The target is a Rieske domain-containing protein from an Ignavibacteria bacterium.

Target sequence: MSSVENFVKICKVSDLPERKGVRVEIEEHDLAIFKIGTEIFVISNICPHNHTSQMFNGHLNNYSISCPVHGWIFDLRTGKTLSNNSNIKTYEIKIEDDYLFVKLPKSYYKW

Starting binder sequence: NKQQKLDALFKKYSFKIYQLYMKLKYLAENKGDKKLYKKYFKQQRQLYRAENKEIDKILGKKITIRIKRN

The two are predicted to dock like this:
Amino acid sequence: MSSVENFVKICKVSDLPERKGVRVEIEEHDLAIFKIGTEIFVISNICPHNHTSQMFNGHLNNYSISCPVHGWIFDLRTGKTLSNNSNIKTYEIKIEDDYLFVKLPKSYYKW
Amino acid sequence: NKQQKLDALFKKYSFKIYQLYMKLKYLAENKGDKKLYKKYFKQQRQLYRAENKEIDKILGKKITIRIKRN
Repeated sequence: MSSVENFVKICKVSDLPERKGVRVEIEEHDLAIFKIGTEIFVISNICPHNHTSQMFNGHLNNYSISCPVHGWIFDLRTGKTLSNNSNIKTYEIKIEDDYLFVKLPKSYYKW
Repeated sequence: NKQQKLDALFKKYSFKIYQLYMKLKYLAENKGDKKLYKKYFKQQRQLYRAENKEIDKILGKKITIRIKRN
């Protein structure tokens, strides 16, 4: 198992809008960022229900985000659905010197 | 209304999005042709970008950050 750190520098935290999703395209990854006060959450932008790239356009209510296509609801902190549906992937982050970093695996093309 | 326009756009793109997802999933799960996987992935990303271009006209422009890892 590789122990190589895969934190990728994304953007300045101060440039992120309050409570409005931001999409990130990086390699095979399609991510959604949400800033709520001092907290930042990163999830897959791909809804596990219909596989659309729309979570960044979702409706935010406290720490719940709903996919705008069919309304599936996920907890931003855990990725767990609030119903009996598939969970959404969450990502580990760190903040250094006003920069957001996201821990990403290496490319899917490794086979 | 806005929601009706959004729903029509989601429906317009949904079949091809699902088709590409299934092709990508199959190739990944079966360690299939990497060149073909790259081709379908590129098509999927282009399709997502096309859909979001239309959605931006309805919702207003949103931020998308595009990063290449060196």

Every structure and every change in binding described here comes from prediction, not experiment.

## Candidate 1: Phe41 and Arg69

With leucine in place of both Phe41 and Arg69, the binder underperforms the starting design in silico by a wide margin. Leu41 still rests against target Glu28, with a smaller side chain. Leu69 gives up a salt bridge to target Glu27, lying instead against that residue, Val8 and Ile26. Either substitution could be responsible, and the starting design remains the running best.

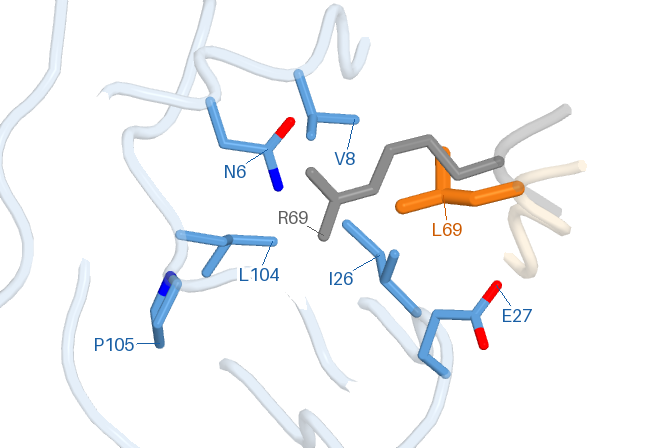
Leucine (orange) in place of Arg69 (gray), with target residues including Val8, Ile26 and Glu27 in blue. Throughout, dashed lines are the polar contacts of just the one model drawn; the description keeps to bonds found in a majority of the models.

## Candidate 2: Tyr48, Glu51 and Arg69

Alanine in place of Tyr48, methionine in place of Glu51 and leucine in place of Arg69 greatly reduce predicted binding. Tyr48, on the binder's second helix, lies against target Ile46, Thr52 and Ser53 and hydrogen-bonds to the His51 backbone. Alanine keeps none of this, a likelier cause than losing Glu51's glancing contact with target Gln54. Nothing is kept.

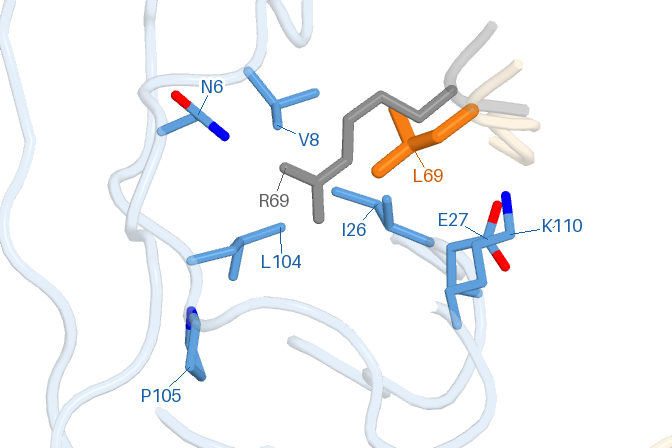
Leucine in place of Arg69, shown with target Val8, Ile26, Glu27 and Lys110.

## Candidate 3: Phe10, Asp33 and Lys42

This candidate has tyrosine in place of Phe10, serine in place of Asp33 and arginine in place of Lys42, and it underperforms badly in silico. On the first helix, Phe10 touches target Gln54, Pro68 and Val69, whereas tyrosine here holds only Val69. The other two positions hardly engage the target. These modest differences do not readily explain so large a drop, and the set is discarded.

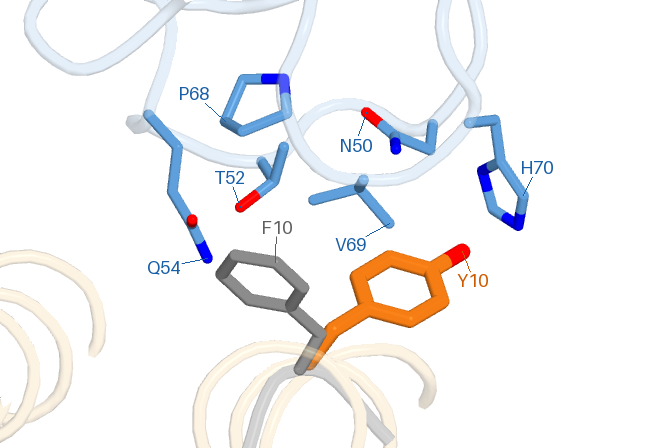
Tyrosine in place of Phe10, near target Gln54, Pro68 and Val69.

## Candidate 4: Asn52, Ile67 and Arg69

Threonine in place of Asn52, glutamine in place of Ile67 and proline in place of Arg69 sharply reduce predicted binding. The binder cannot be placed reliably, so only the old contacts offer clues. Asn52 hydrogen-bonds to target Gln54, while Ile67 pairs its backbone with target Glu25 and covers Ile10 and Ile26. A polar glutamine and a nearby proline could plausibly disrupt that strand pairing. None carries forward.

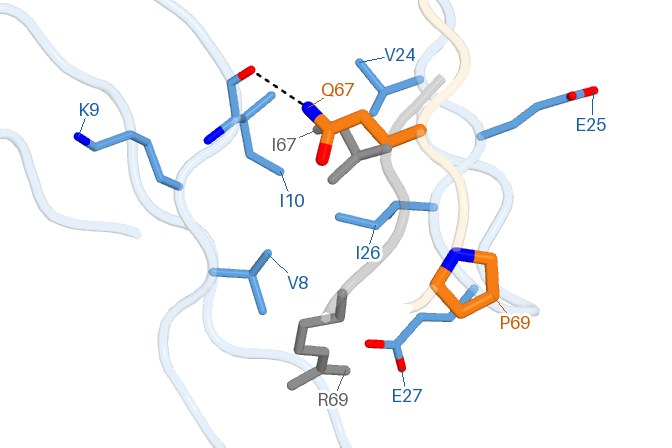
Glutamine in place of Ile67 and proline in place of Arg69, with target Val8, Ile10 and Ile26.

## Candidate 5: Gln3, Leu27 and Tyr48

With glutamate in place of Gln3, alanine in place of Leu27 and phenylalanine in place of Tyr48, predicted binding is essentially unchanged. The first two remove only faint contacts. Phe48 loses the hydrogen bond to target His51 but stays against Ile46 and Ser53, suggesting that the ring matters more than its hydroxyl. The running best stands.

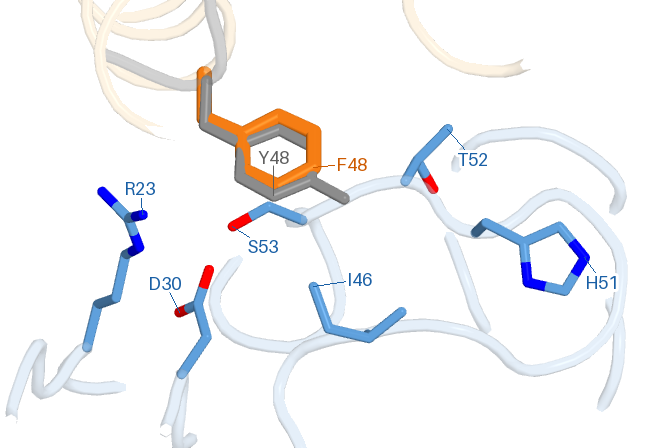
Phenylalanine in place of Tyr48, beside target Ile46, His51 and Ser53.

## Candidate 6: Phe10, Phe41 and Gln44

Carrying tyrosine in place of Phe10, leucine in place of Phe41 and arginine in place of Gln44, this candidate outperforms the running best in silico. Tyr10 now retains target Gln54, Pro68 and Val69, and Leu41 reaches target Tyr109 as well as Glu28. Unlike the glutamine, Arg44 brushes target Glu28 and Ile46, perhaps benefiting from the glutamate's opposite charge. No substitution is tested alone, and all three carry forward.

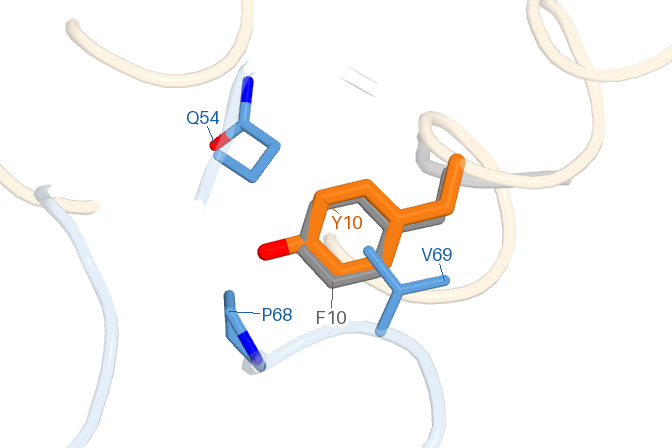
Tyrosine in place of Phe10, alongside target Gln54, Pro68 and Val69.

## Candidate 7: Ala28, Tyr48 and Arg66

Methionine in place of Ala28, histidine in place of Tyr48 and asparagine in place of Arg66 leave predicted binding greatly reduced. No trustworthy arrangement of the complex emerges. Histidine may be too polar for the surface around target Ile46, asparagine cannot reproduce Arg66's salt bridge to target Glu25, and methionine adds bulk beside target Trp111. All are dropped.

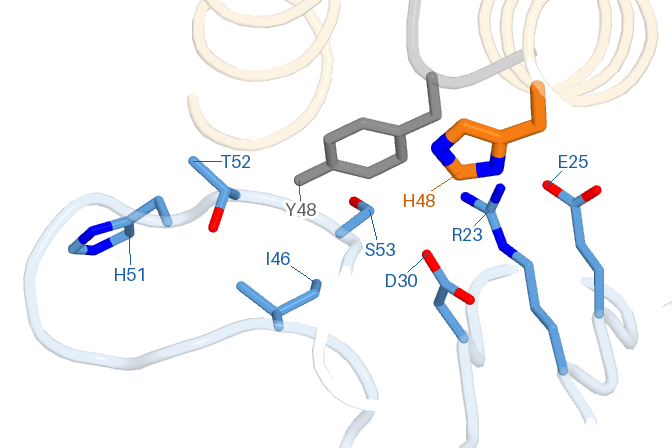
Histidine in place of Tyr48, with target Ile46, His51, Thr52 and Ser53.

## Candidate 8: Lys31, Glu51 and Ile67

Given isoleucine in place of Lys31, lysine in place of Glu51 and leucine in place of Ile67, the binder strongly underperforms in silico. Its position on the target is again uncertain. Leucine might fit target Ile10 and Ile26 less well than the strand-favoring isoleucine, but the charge reversal near target Gln54 could also matter. The running best is retained.

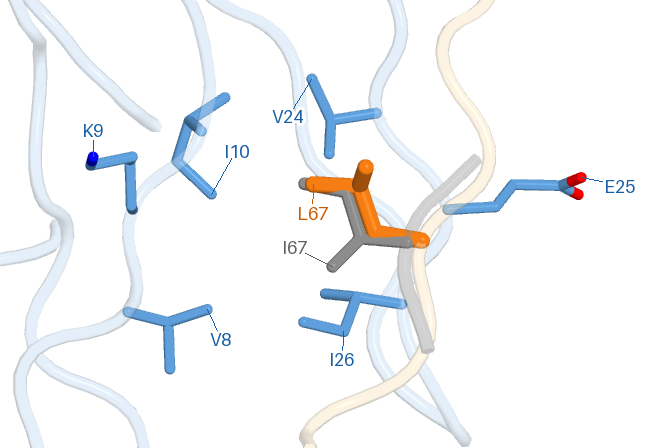
Leucine in place of Ile67, with target Ile10, Glu25 and Ile26.

## Candidate 9: Tyr18, Ile55 and Leu59

Methionine in place of Tyr18, valine in place of Ile55 and arginine in place of Leu59 improve predicted binding. Met18 maintains the contact with target His51, and Val55 grazes target Gln54 and Asn57 as isoleucine does. Where Leu59 simply leans on target Asn57, arginine adds a hydrogen bond to its backbone, and binder Asn52 gains one to the target's Ser53 backbone. These polar contacts may explain the gain, and all three substitutions join the running best.

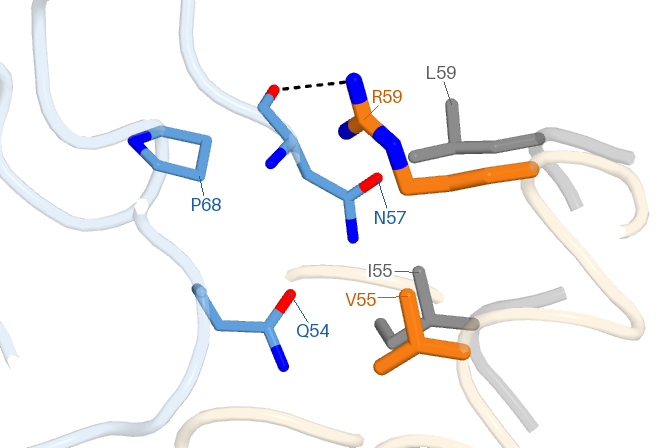
Arginine in place of Leu59 and valine in place of Ile55, near target Gln54 and Asn57.

## Candidate 10: Lys38 and Arg69

Leucine in place of both Lys38 and Arg69 leaves predicted binding about the same. Position 38 lets go of target Tyr109. Leu69 trades the salt bridge to target Glu27 and a hydrogen bond to Pro105 for contact with Ile26 and a bond from its own backbone to Glu27. Gains and losses may cancel, and neither substitution is adopted here.

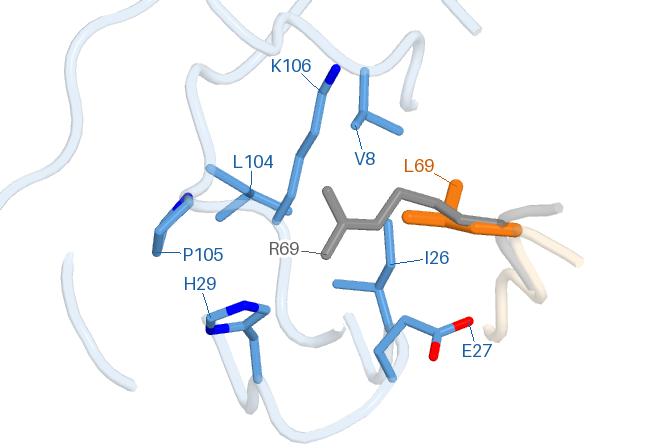
Leucine in place of Arg69, among target Val8, Ile26, Glu27 and Pro105.

## Candidate 11: Lys31 and Leu41

With glutamate in place of Lys31 and tyrosine in place of Leu41, the candidate roughly matches the running best in silico. Tyr41 extends beyond target Glu28 to touch Glu27 and hydrogen-bond to Tyr109. Meanwhile, the binder's loop around position 31 exchanges contacts with target Trp111 for others with Tyr108. It looks like an even trade, and the pair is not kept.

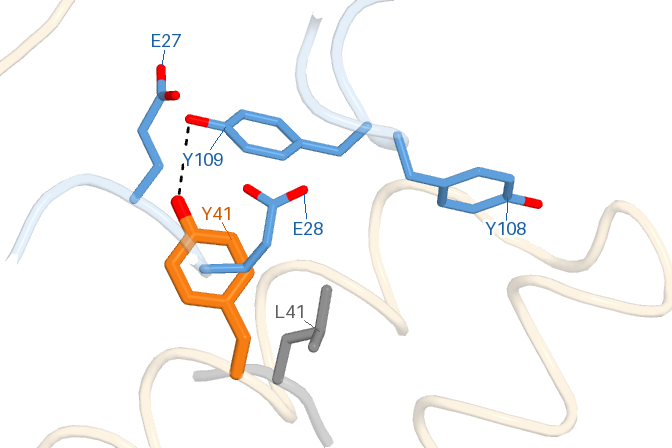
Tyrosine in place of Leu41, with target Glu27, Glu28, Tyr108 and Tyr109.

## Candidate 12: Leu41 and Arg66

Serine in place of Leu41 and aspartate in place of Arg66 reduce predicted binding severely. Serine scarcely reaches target Glu28, and binder Arg44 loses its hydrogen bond to that residue's backbone. On the strand, Asp66 puts a negative charge beside target Glu25. Repulsion and lost packing are both plausible causes, and both substitutions are rejected.

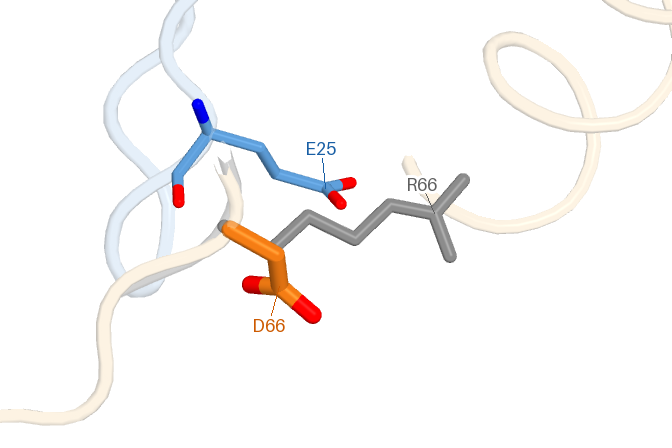
Aspartate in place of Arg66, next to target Glu25.

## Candidate 13: Arg45 and Tyr48

A binder with tyrosine in place of Arg45 and leucine in place of Tyr48 underperforms in silico. Tyr45 preserves the contacts with target Glu25 and Glu27, though without a complementary charge. Leu48 only skims the surface, and binder Ile17 and Tyr21 lose target His51. This again suggests that position 48 needs a large ring. The running best holds.

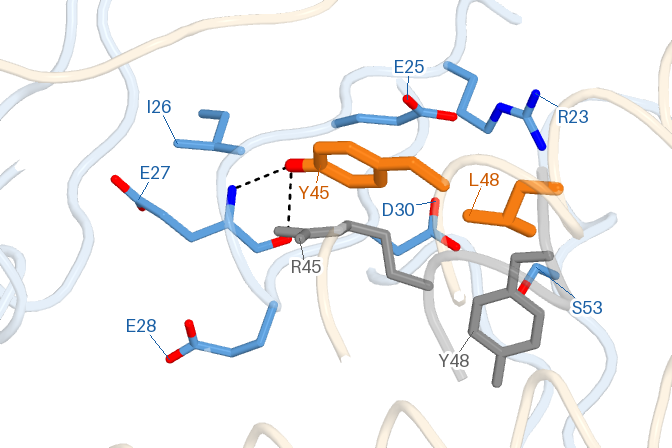
Leucine in place of Tyr48 and tyrosine in place of Arg45, with target Glu25, Glu27 and Ser53.

## Candidate 14: Lys31, Leu41 and Ile65

Glycine in place of Lys31, methionine in place of Leu41 and leucine in place of Ile65 make no appreciable difference to predicted binding. Met41 still meets target Glu28. Leu65 preserves both the strand pairing and the hydrophobic contacts with target Cys11, Val22 and Val24. Several links to target Trp111 disappear at little apparent cost. The set is not retained.

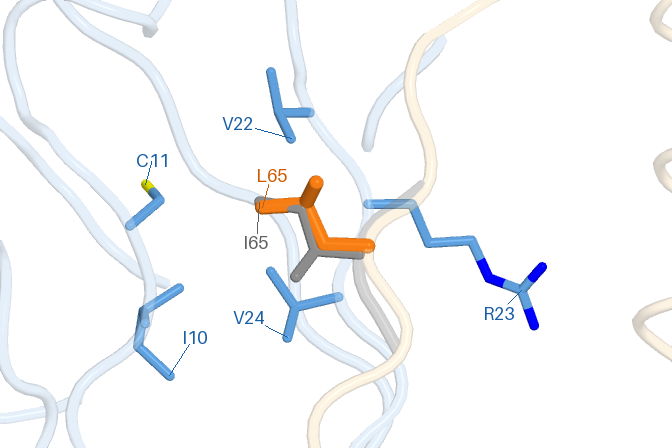
Leucine in place of Ile65, beside target Cys11, Val22 and Val24.

## Candidate 15: Lys31, Gly32 and Val55

With isoleucine in place of Lys31, glutamate in place of Gly32 and isoleucine in place of Val55, predicted binding is effectively unchanged. The binder's loop releases target Trp111, which settles against binder Leu41, Lys42 and Arg45 instead, so the target's tail seems adaptable. Ile55, like valine, only brushes target Gln54 and Asn57. Nothing carries forward.

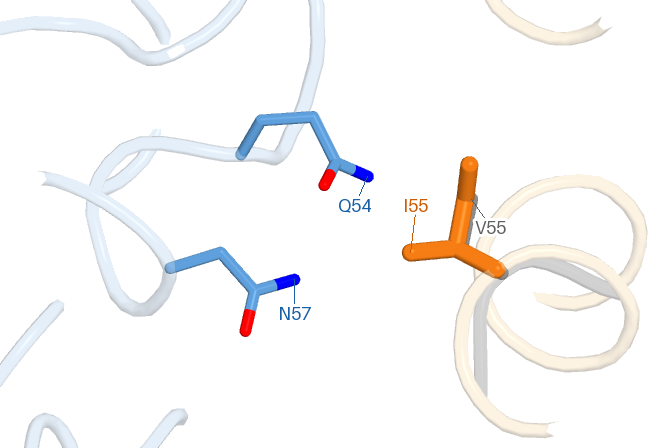
Isoleucine in place of Val55, near target Gln54 and Asn57.

## Candidate 16: Tyr21, Leu41 and Arg44

Here phenylalanine in place of Tyr21, tyrosine in place of Leu41 and methionine in place of Arg44 make the binder underperform heavily in silico. Phe21 keeps target His51, and Tyr41 hydrogen-bonds to the target backbone at Glu27 and Glu28. Met44 loses arginine's charge and its bond to the Glu28 backbone. Since Tyr41 is tolerated in candidate 11, suspicion falls mainly on Met44, though this remains an inference. All three are discarded.

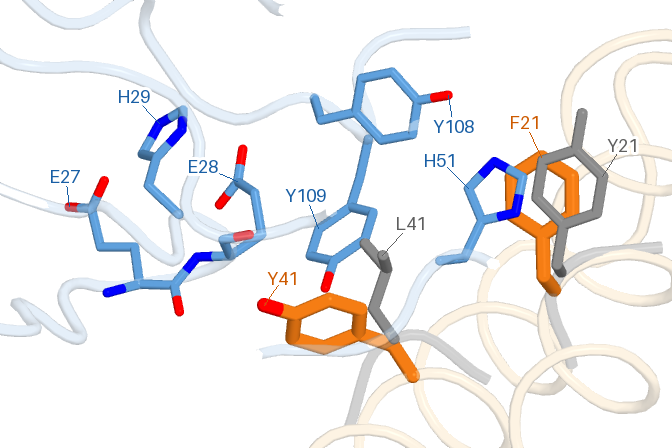
Tyrosine in place of Leu41 and phenylalanine in place of Tyr21, with target Glu27, Glu28 and His51.

## Candidate 17: Tyr21, Ala28 and Lys62

Tryptophan in place of Tyr21, phenylalanine in place of Ala28 and threonine in place of Lys62 reduce predicted binding. The two larger side chains keep their respective target partners, His51 and Trp111. Thr62 stays on target Phe56 but lacks lysine's hydrogen bond to Asn57, and binder Asn52 loses its bond to the target's Ser53 backbone. These losses may outweigh contacts gained elsewhere, and the set is dropped.

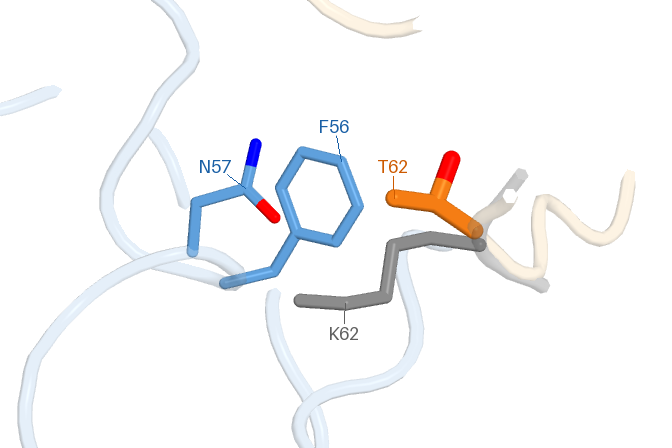
Threonine in place of Lys62, beside target Phe56 and Asn57.

## Candidate 18: Ile17 and Arg69

With alanine in place of Ile17 and leucine in place of Arg69, the candidate outperforms the running best in silico. Ala17 keeps target His51 but releases Thr52, while binder Ser14 gains a hydrogen bond to the target's Asn50 backbone, perhaps because the smaller residue lets the helix approach. Leu69 again exchanges the salt bridge for packing along target Val8, Ile26 and Glu27. Earlier candidates containing Leu69 show no gain, so its share is uncertain. Both substitutions are kept.

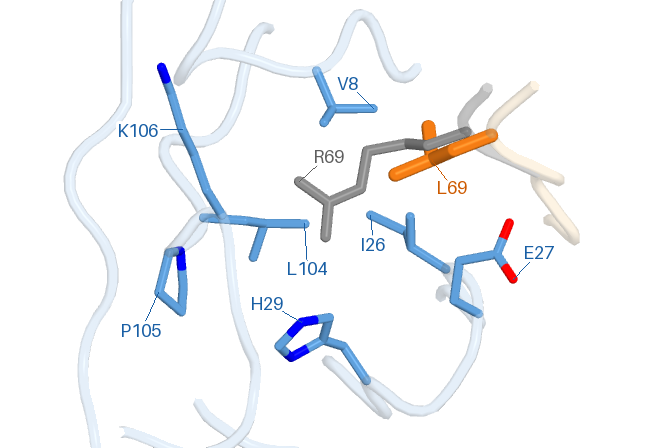
Leucine in place of Arg69, alongside target Val8, Ile26 and Glu27.

## What the target wants from a binder

Candidate 18 is the overall best, with predicted binding greatly improved over the start and a confidently modelled interface. It accumulates Tyr10, Ala17, Met18, Leu41, Arg44, Val55, Arg59 and Leu69.

Final binder sequence: NKQQKLDALYKKYSFKAMQLYMKLKYLAENKGDKKLYKKYLKQRRQLYRAENKEVDKIRGKKITIRIKLN

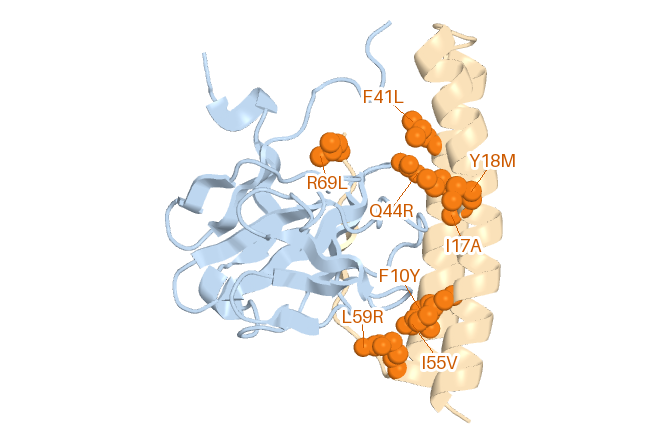
The whole final complex, with the target pale blue, the binder pale orange and side chains that differ from the start as orange spheres.

The predictions favor a binder whose residues 63 to 67 pair with the target backbone from Arg23 to Glu27. Hydrophobic side chains at binder positions 63, 65, 67 and 69 cover target Val22, Val24, Ile10, Ile26 and Val8. Leucine appears acceptable at 65, while isoleucine is the safer choice at 67.

On the helices, they favor tyrosine or phenylalanine at 48 against target Ile46 and Ser53, with binder positions 17, 18 and 21 gathered around target His51. A small residue suffices at 17. Hydrogen-bonding side chains at 52, 59 and 62 suit the target's loop from Ser53 to Asn57. Arginines at 44, 45, 49 and 66 complement the acidic stretch of target Glu25, Glu27 and Glu28, where binder position 41 accepts leucine, methionine or tyrosine. The binder's loop near target Trp111 seems more forgiving.

Because substitutions always come in groups, the cautions are inferences. The predictions argue against alanine, leucine or histidine at 48, removing positive charge or adding negative charge beside the target's glutamates, and placing polar residues or proline along the strand's hydrophobic face.